Tuning a minibinder against a DUF1579 domain-containing protein

The target was a DUF1579 domain-containing protein: MATNNISEPENDDALTSQNSSKPDPAMARLNVFVGKWNTEGVIKASPSGPADQLKAIDTYEWLPGGHFLIHHVDGHMGKEEVKAIEIIGYDASSQKYTTHSYDNQGNFSAYQANLIDRAWTILGKSERFTGMFSEDSNTLTGSWELSNDGKKWVHWMDIKLTKVI

The starting minibinder was: MSERVREIAEPQLKELAEENRELHYAALEEFERTGSANTPEIRRAAAELGWLQGWLLRKLIRKIEE

All structures and binding effects described here were computed, and none was measured.

Step 1 combined L49S in binder helix 3 with W51Q, Q53M and W55K in helix 4. Leu49 had grazed the target, both tryptophans had rested on target Met77, and Gln53 had lain against target Glu127. The variant was a poorer predicted binder than the start and could not be placed reliably. Replacing two aromatic rings with polar chains probably removed useful hydrophobic contact, though no mutation was isolated.

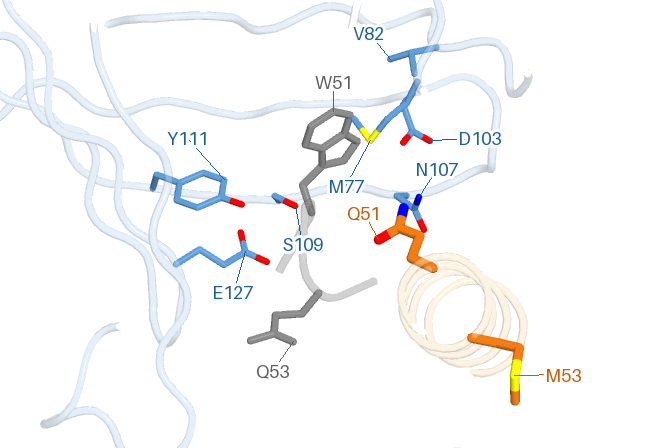
W51Q and Q53M overlaid on the earlier pose near target Met77 and Glu127, with old side chains gray, new ones orange and target residues blue. Only one of the repeated predictions is pictured each time, with dashes for its possible hydrogen bonds; the text follows the consensus of the predictions, so the two can differ.

Step 2 made A47S in helix 3, where the alanine sat against target Phe108. The modelled interaction got much stronger, and this design became the incumbent. Binder Ser47 kept the contact and added a hydrogen bond to the backbone of target Phe108. A small hydroxyl likely suits this spot because it can satisfy a strand's backbone without crowding it.

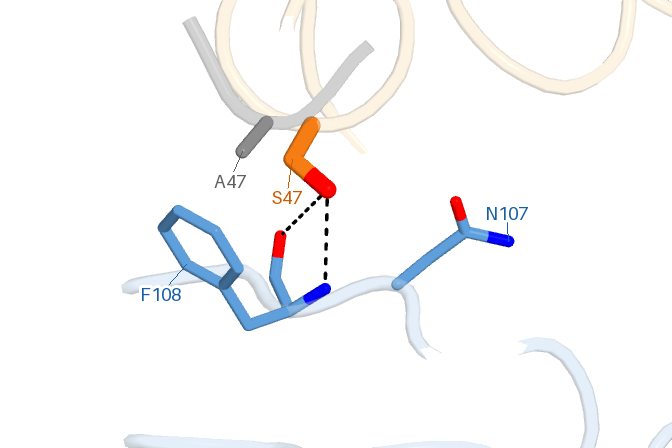
A47S beside target Asn107 and Phe108.

Step 3 tried Q12I, S47V, W51F and L52P. Gln12, in helix 1, had touched target Ser48, and Ser47 had bonded to target Phe108. In helix 4, Trp51 had met target Met77 and Trp144, and Leu52 target Trp144, Leu146 and Trp156. The set was predicted to weaken binding greatly, leaving no dependable pose. Valine lacks the hydroxyl, and proline lacks the amide hydrogen that may have linked binder position 52 to target Glu127.

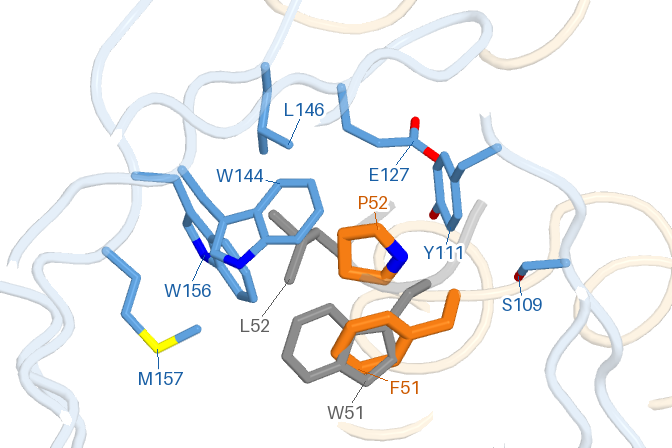
W51F and L52P near target Tyr111, Glu127 and Trp144.

Step 4 brought L16I, E19T, L52M and L56F. Binder loop residue Leu16 had brushed target Asn148, Glu19 in helix 2 had formed a salt bridge with target Lys125, and Leu52 and Leu56 had both touched target Trp156. Predicted binding fell sharply. Binder Met52 kept the leucine's partners and Phe56 reached more of the target, but Thr19 made no lasting contact. The lost charge pair may have outweighed the added packing.

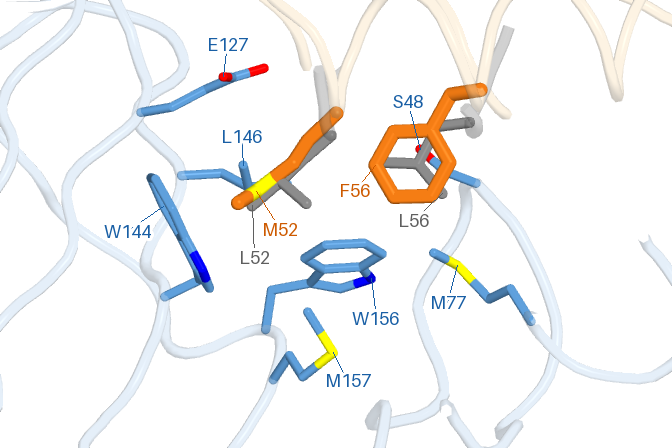
L52M and L56F near target Leu146 and Trp156.

Step 5 introduced E7R, Q12Y, E29D and S47A. The glutamates, in helices 1 and 2, had no regular target partners, while binder Gln12 and Ser47 had met target Ser48 and Phe108. This was a far poorer predicted binder, with an uncertain placement. Undoing the serine's hydrogen bond plausibly contributed.

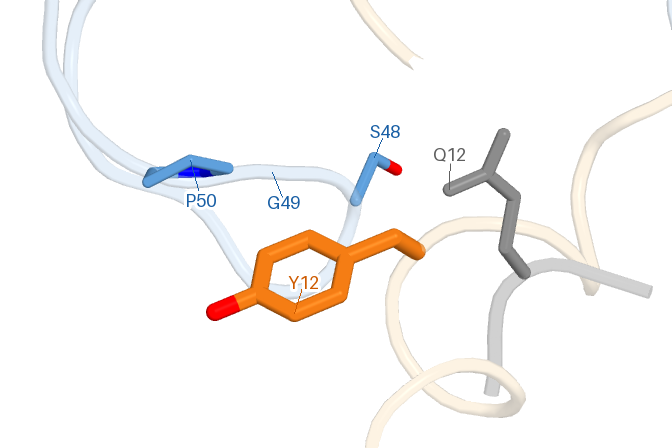
Q12Y beside target Ser48, Gly49 and Pro50.

Step 6 joined Q12N, R43K, A46Q and L52E. Binder Gln12 had touched target Ser48, Arg43 and Ala46 in helix 3 had lain by target Gly106 and Asn107, and Leu52 had nestled against target Trp144, Leu146 and Trp156. The modelled interaction got much weaker, and no trustworthy pose emerged. Putting a carboxylate against that hydrophobic patch is one likely cost.

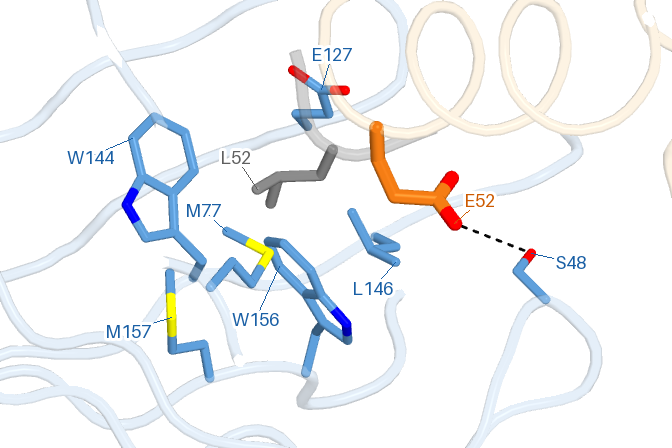
L52E among target Trp144, Leu146 and Trp156.

Step 7 made L52A alone, shortening the leucine that covered the same patch. It was predicted to impair binding severely. Binder Ala52 kept its backbone bond to target Glu127 and still touched target Trp156, but no longer reached Trp144 or Leu146. In this background, the leucine's bulk apparently mattered.

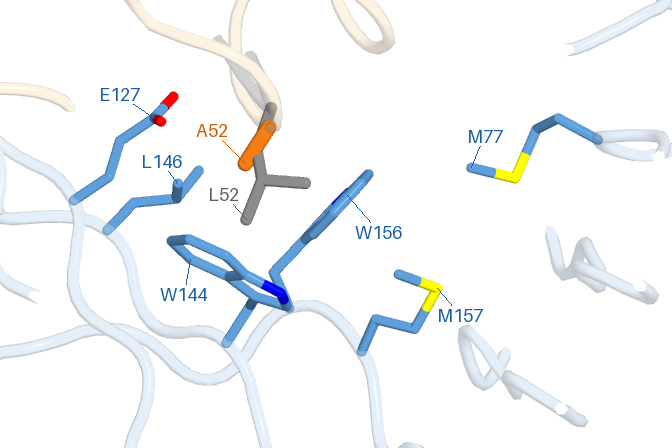
L52A near target Glu127, Trp144, Leu146 and Trp156.

Step 8 tested W51F, where the tryptophan had leaned on target Met77 and Trp144. The result was a much poorer predicted binder. Binder Phe51 retained the backbone bonds to target Tyr111 and Glu127, but its packing moved to target Asp103 and Tyr111, and binder Trp55 lost contacts too. The smaller ring probably could not span the surface that the indole covered.

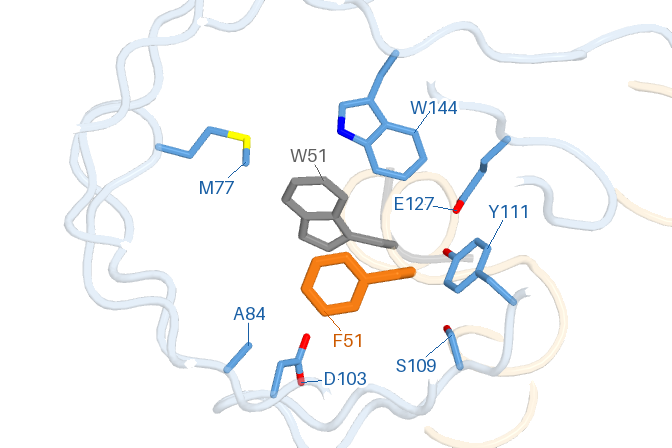
W51F near target Met77, Asp103, Tyr111 and Trp144.

Step 9 was Q53S, at a glutamine that lay along target Glu127 and bonded to it through the backbone. Predicted binding became far weaker. Binder Ser53 kept that bond and added another to the same residue, but lost the packing, while binder Trp51 and Trp55 gave up contacts. The longer side chain may help seat helix 4.

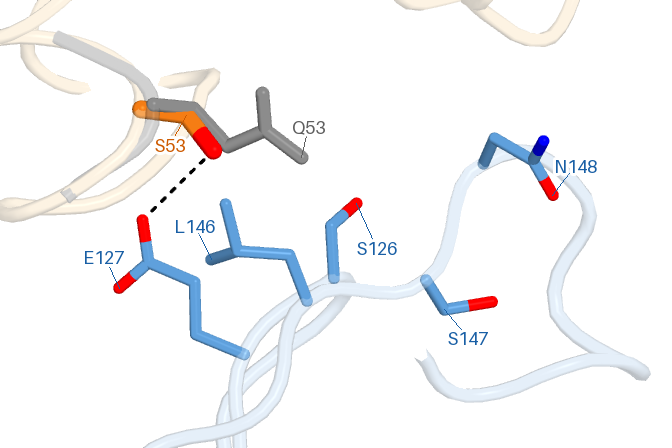
Q53S beside target Ser126 and Glu127.

Step 10 combined Q12M, L52A, W55Y and L56E. Binder Gln12 had touched target Ser48, both leucines had met target Trp156, and Trp55 had spread across target Ile43, Asp52, Met77, Glu80 and Trp156. The set was predicted to improve binding, and all four mutations joined Ser47 in the new incumbent.

Binder Glu56 now hydrogen-bonded to target Ser46, Ser48 and Trp156. Binder Tyr55 kept most of the aromatic packing and bonded to target Asp52, while Met12 made only glancing contact. Since L52A alone had been harmful, the new polar bonds may have compensated for it, though no single mutation can take the credit.

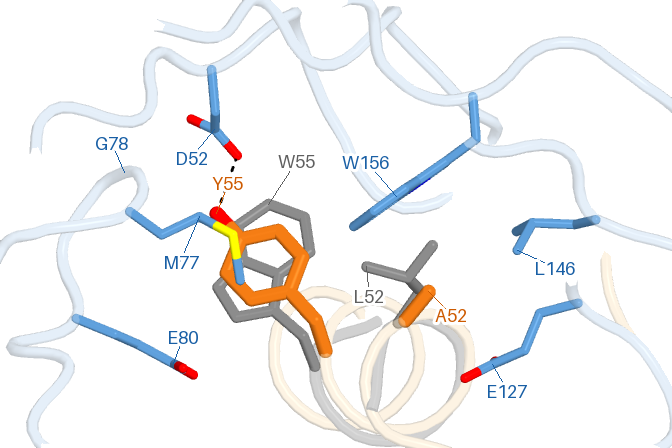
W55Y and L52A near target Asp52, Met77 and Trp156.

Step 11 tried E15F, L49E, R58Q and L60M. Arg58 in helix 4 had formed a salt bridge with target Glu80, whereas binder Glu15, Leu49 and Leu60 had only skimmed the surface. The modelled interaction got far weaker, with no reliable pose to explain why. One possibility is repulsion between binder Glu49 and target Glu127.

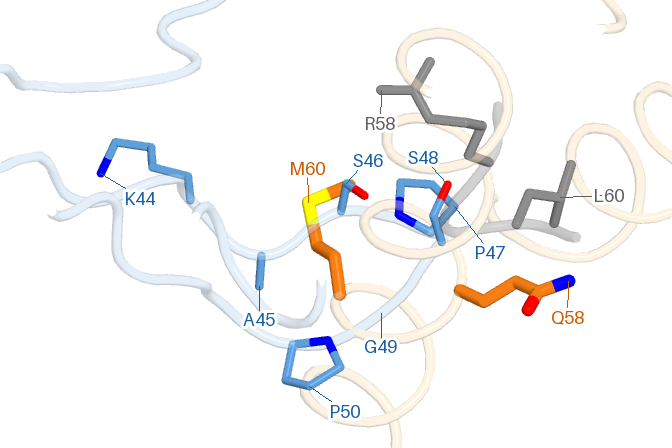
R58Q and L60M overlaid on the earlier pose, with target Lys44 through Pro50.

Step 12 made K59L in helix 4. The lysine had run along the target loop from Ser48 to Pro50 and paired with target Asp52. Predicted binding was essentially unchanged, so the incumbent stayed. Binder Leu59 touched only target Ser48, and the bonds from binder Tyr55 to target Asp52 and binder Glu56 to target Ser48 also disappeared. These links seem individually modest, perhaps because water competes for them.

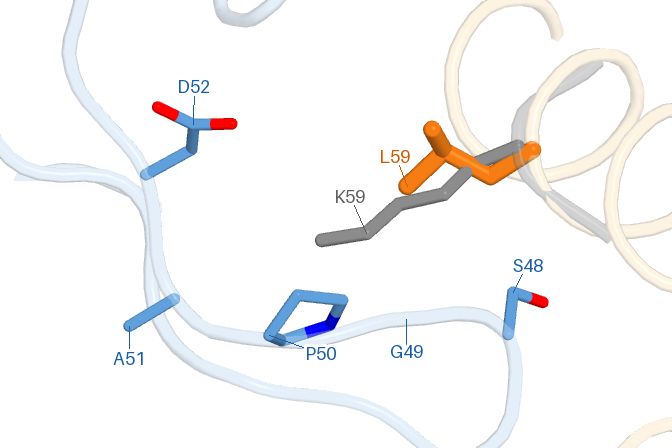
K59L beside target Ser48, Pro50 and Asp52.

Step 13 brought S47L, Y55M, E56L and K59W. The old residues had all made polar bonds, to target Phe108, Asp52, the loop around Ser48 and Trp156. The variant was predicted to bind much more weakly. Its pose shifted, and although binder Trp59 found broad contact and a bond to target Asp52, positions 47, 55 and 56 lost their hydrogen bonds. Hydrophobic bulk appeared to be a poor substitute for that network.

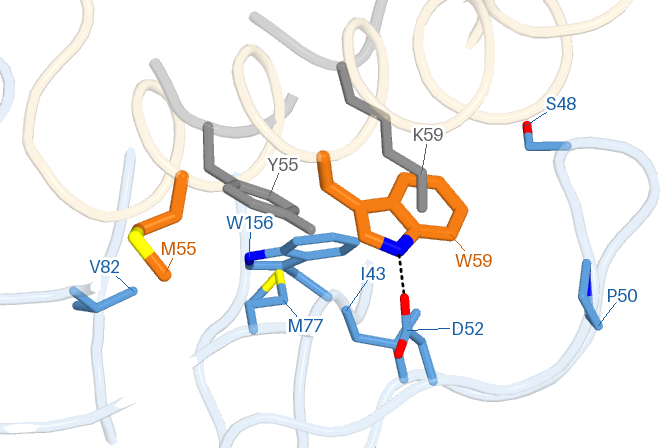
K59W and Y55M near target Ile43, Asp52 and Met77.

Step 14 tested Q53M alone. In this incumbent, the glutamine hydrogen-bonded to target Ser126 and touched target Leu146. The mutation was predicted to weaken binding drastically, and the binder's position became uncertain. Methionine is similar in length but has no amide, which suggests, together with Q53S, that the site needs both reach and polarity.

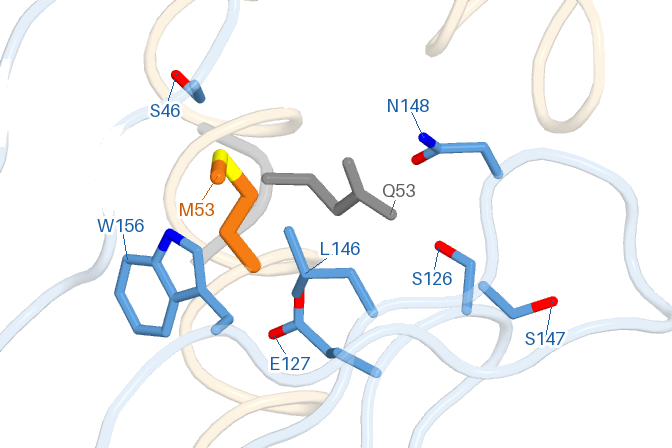
Q53M overlaid on the earlier pose near target Ser126, Glu127 and Leu146.

Step 15 paired K14E with the reversions S47A, Y55W and E56L. Lys14 in helix 1 had no consistent target partner, while the other three had bonded to target Phe108, Asp52 and the Ser46 to Ser48 loop, respectively. This was a much poorer predicted binder, without a credible pose. Removing those polar groups together is the likeliest cause.

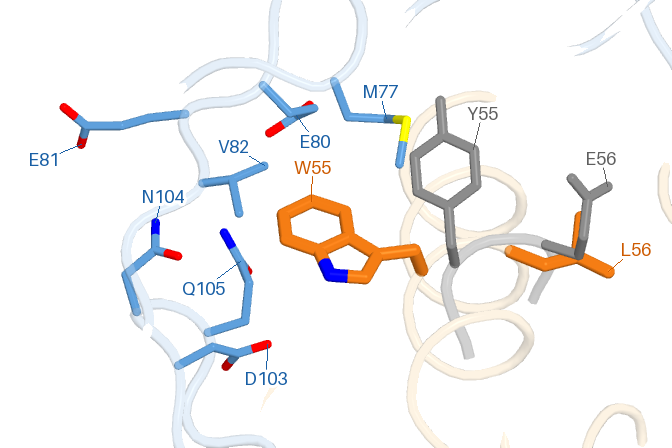
Y55W and E56L with target Met77, Glu80 and Val82.

Step 16 introduced L16A, E19L, N20D and R43V. In order, the old residues had touched target Asn148, paired with Lys125, hydrogen-bonded to Ser126 and rested on Gly106. The modelled interaction weakened greatly, and the complex could not be modelled with confidence. As in step 4, binder Glu19 was removed, hinting that its salt bridge matters, though it was never changed alone.

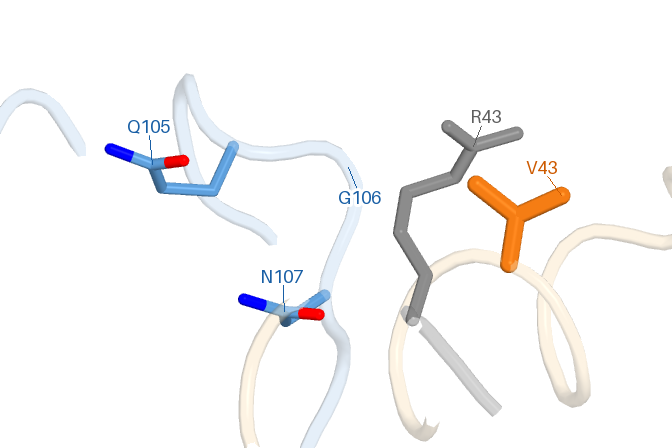
R43V overlaid on the earlier pose beside target Gln105, Gly106 and Asn107.

Step 17 was R58K, at the arginine paired with target Glu80. Predicted binding stayed about level, and the incumbent was retained. Binder Lys58 hydrogen-bonded to target Gln105 instead, so one polar contact may simply have replaced another.

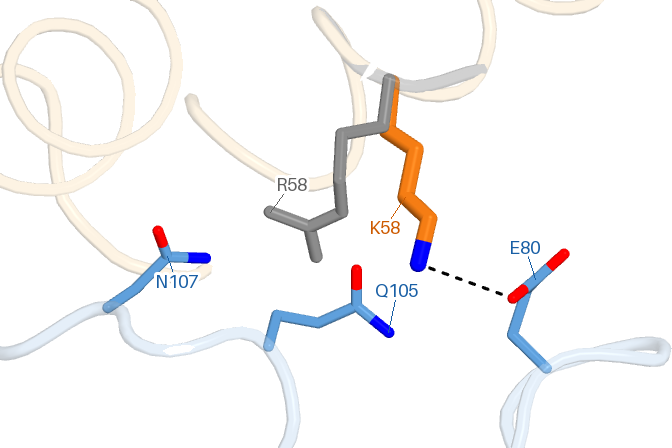
R58K near target Glu80 and Gln105.

Step 18 made P11L in helix 1, where the proline had lightly brushed target Pro47. It was predicted to impair binding heavily. Binder Leu11 had no stable target contact, and the bonds from binder Glu56 to target Ser48 and binder Lys63 to target Pro47 vanished. These changes do not readily explain so large a loss.

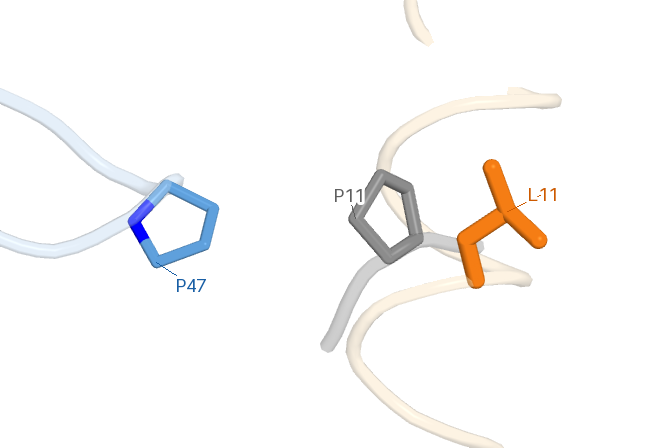
P11L beside target Pro47.

The best design was the incumbent from step 10, a far better predicted binder than the start, carrying Q12M, A47S, L52A, W55Y and L56E: MSERVREIAEPMLKELAEENRELHYAALEEFERTGSANTPEIRRAASELGWAQGYELRKLIRKIEE

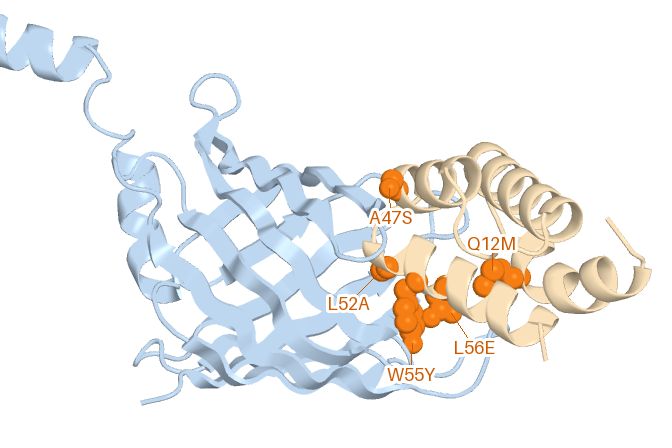
The final complex, with the target pale blue, the binder pale orange and side chains that differ from the start as orange spheres.

Against this target, the predictions favor an aromatic core on binder helix 4 surrounded by well-placed hydrogen bonds. Single mutations gave the clearest evidence: a small hydroxyl at position 47 for the backbone of target Phe108, tryptophan at 51 for target Met77 and Trp144, and glutamine at 53 for target Ser126 and Glu127. Tyrosine at 55 and glutamate at 56, facing target Asp52 and the serines of the nearby loop, were favored as part of a group. Alanine at 52 was acceptable in that group, but leucine was preferred without it.

The predictions also favor keeping binder Pro11 and, less certainly, Glu19 opposite target Lys125. Binder positions 58 and 59 were more forgiving, accepting lysine and leucine, respectively. The changes to avoid are shrinking binder Trp51, shortening Gln53 or removing its amide, and trading the polar groups at 47, 55 and 56 together for hydrophobic bulk.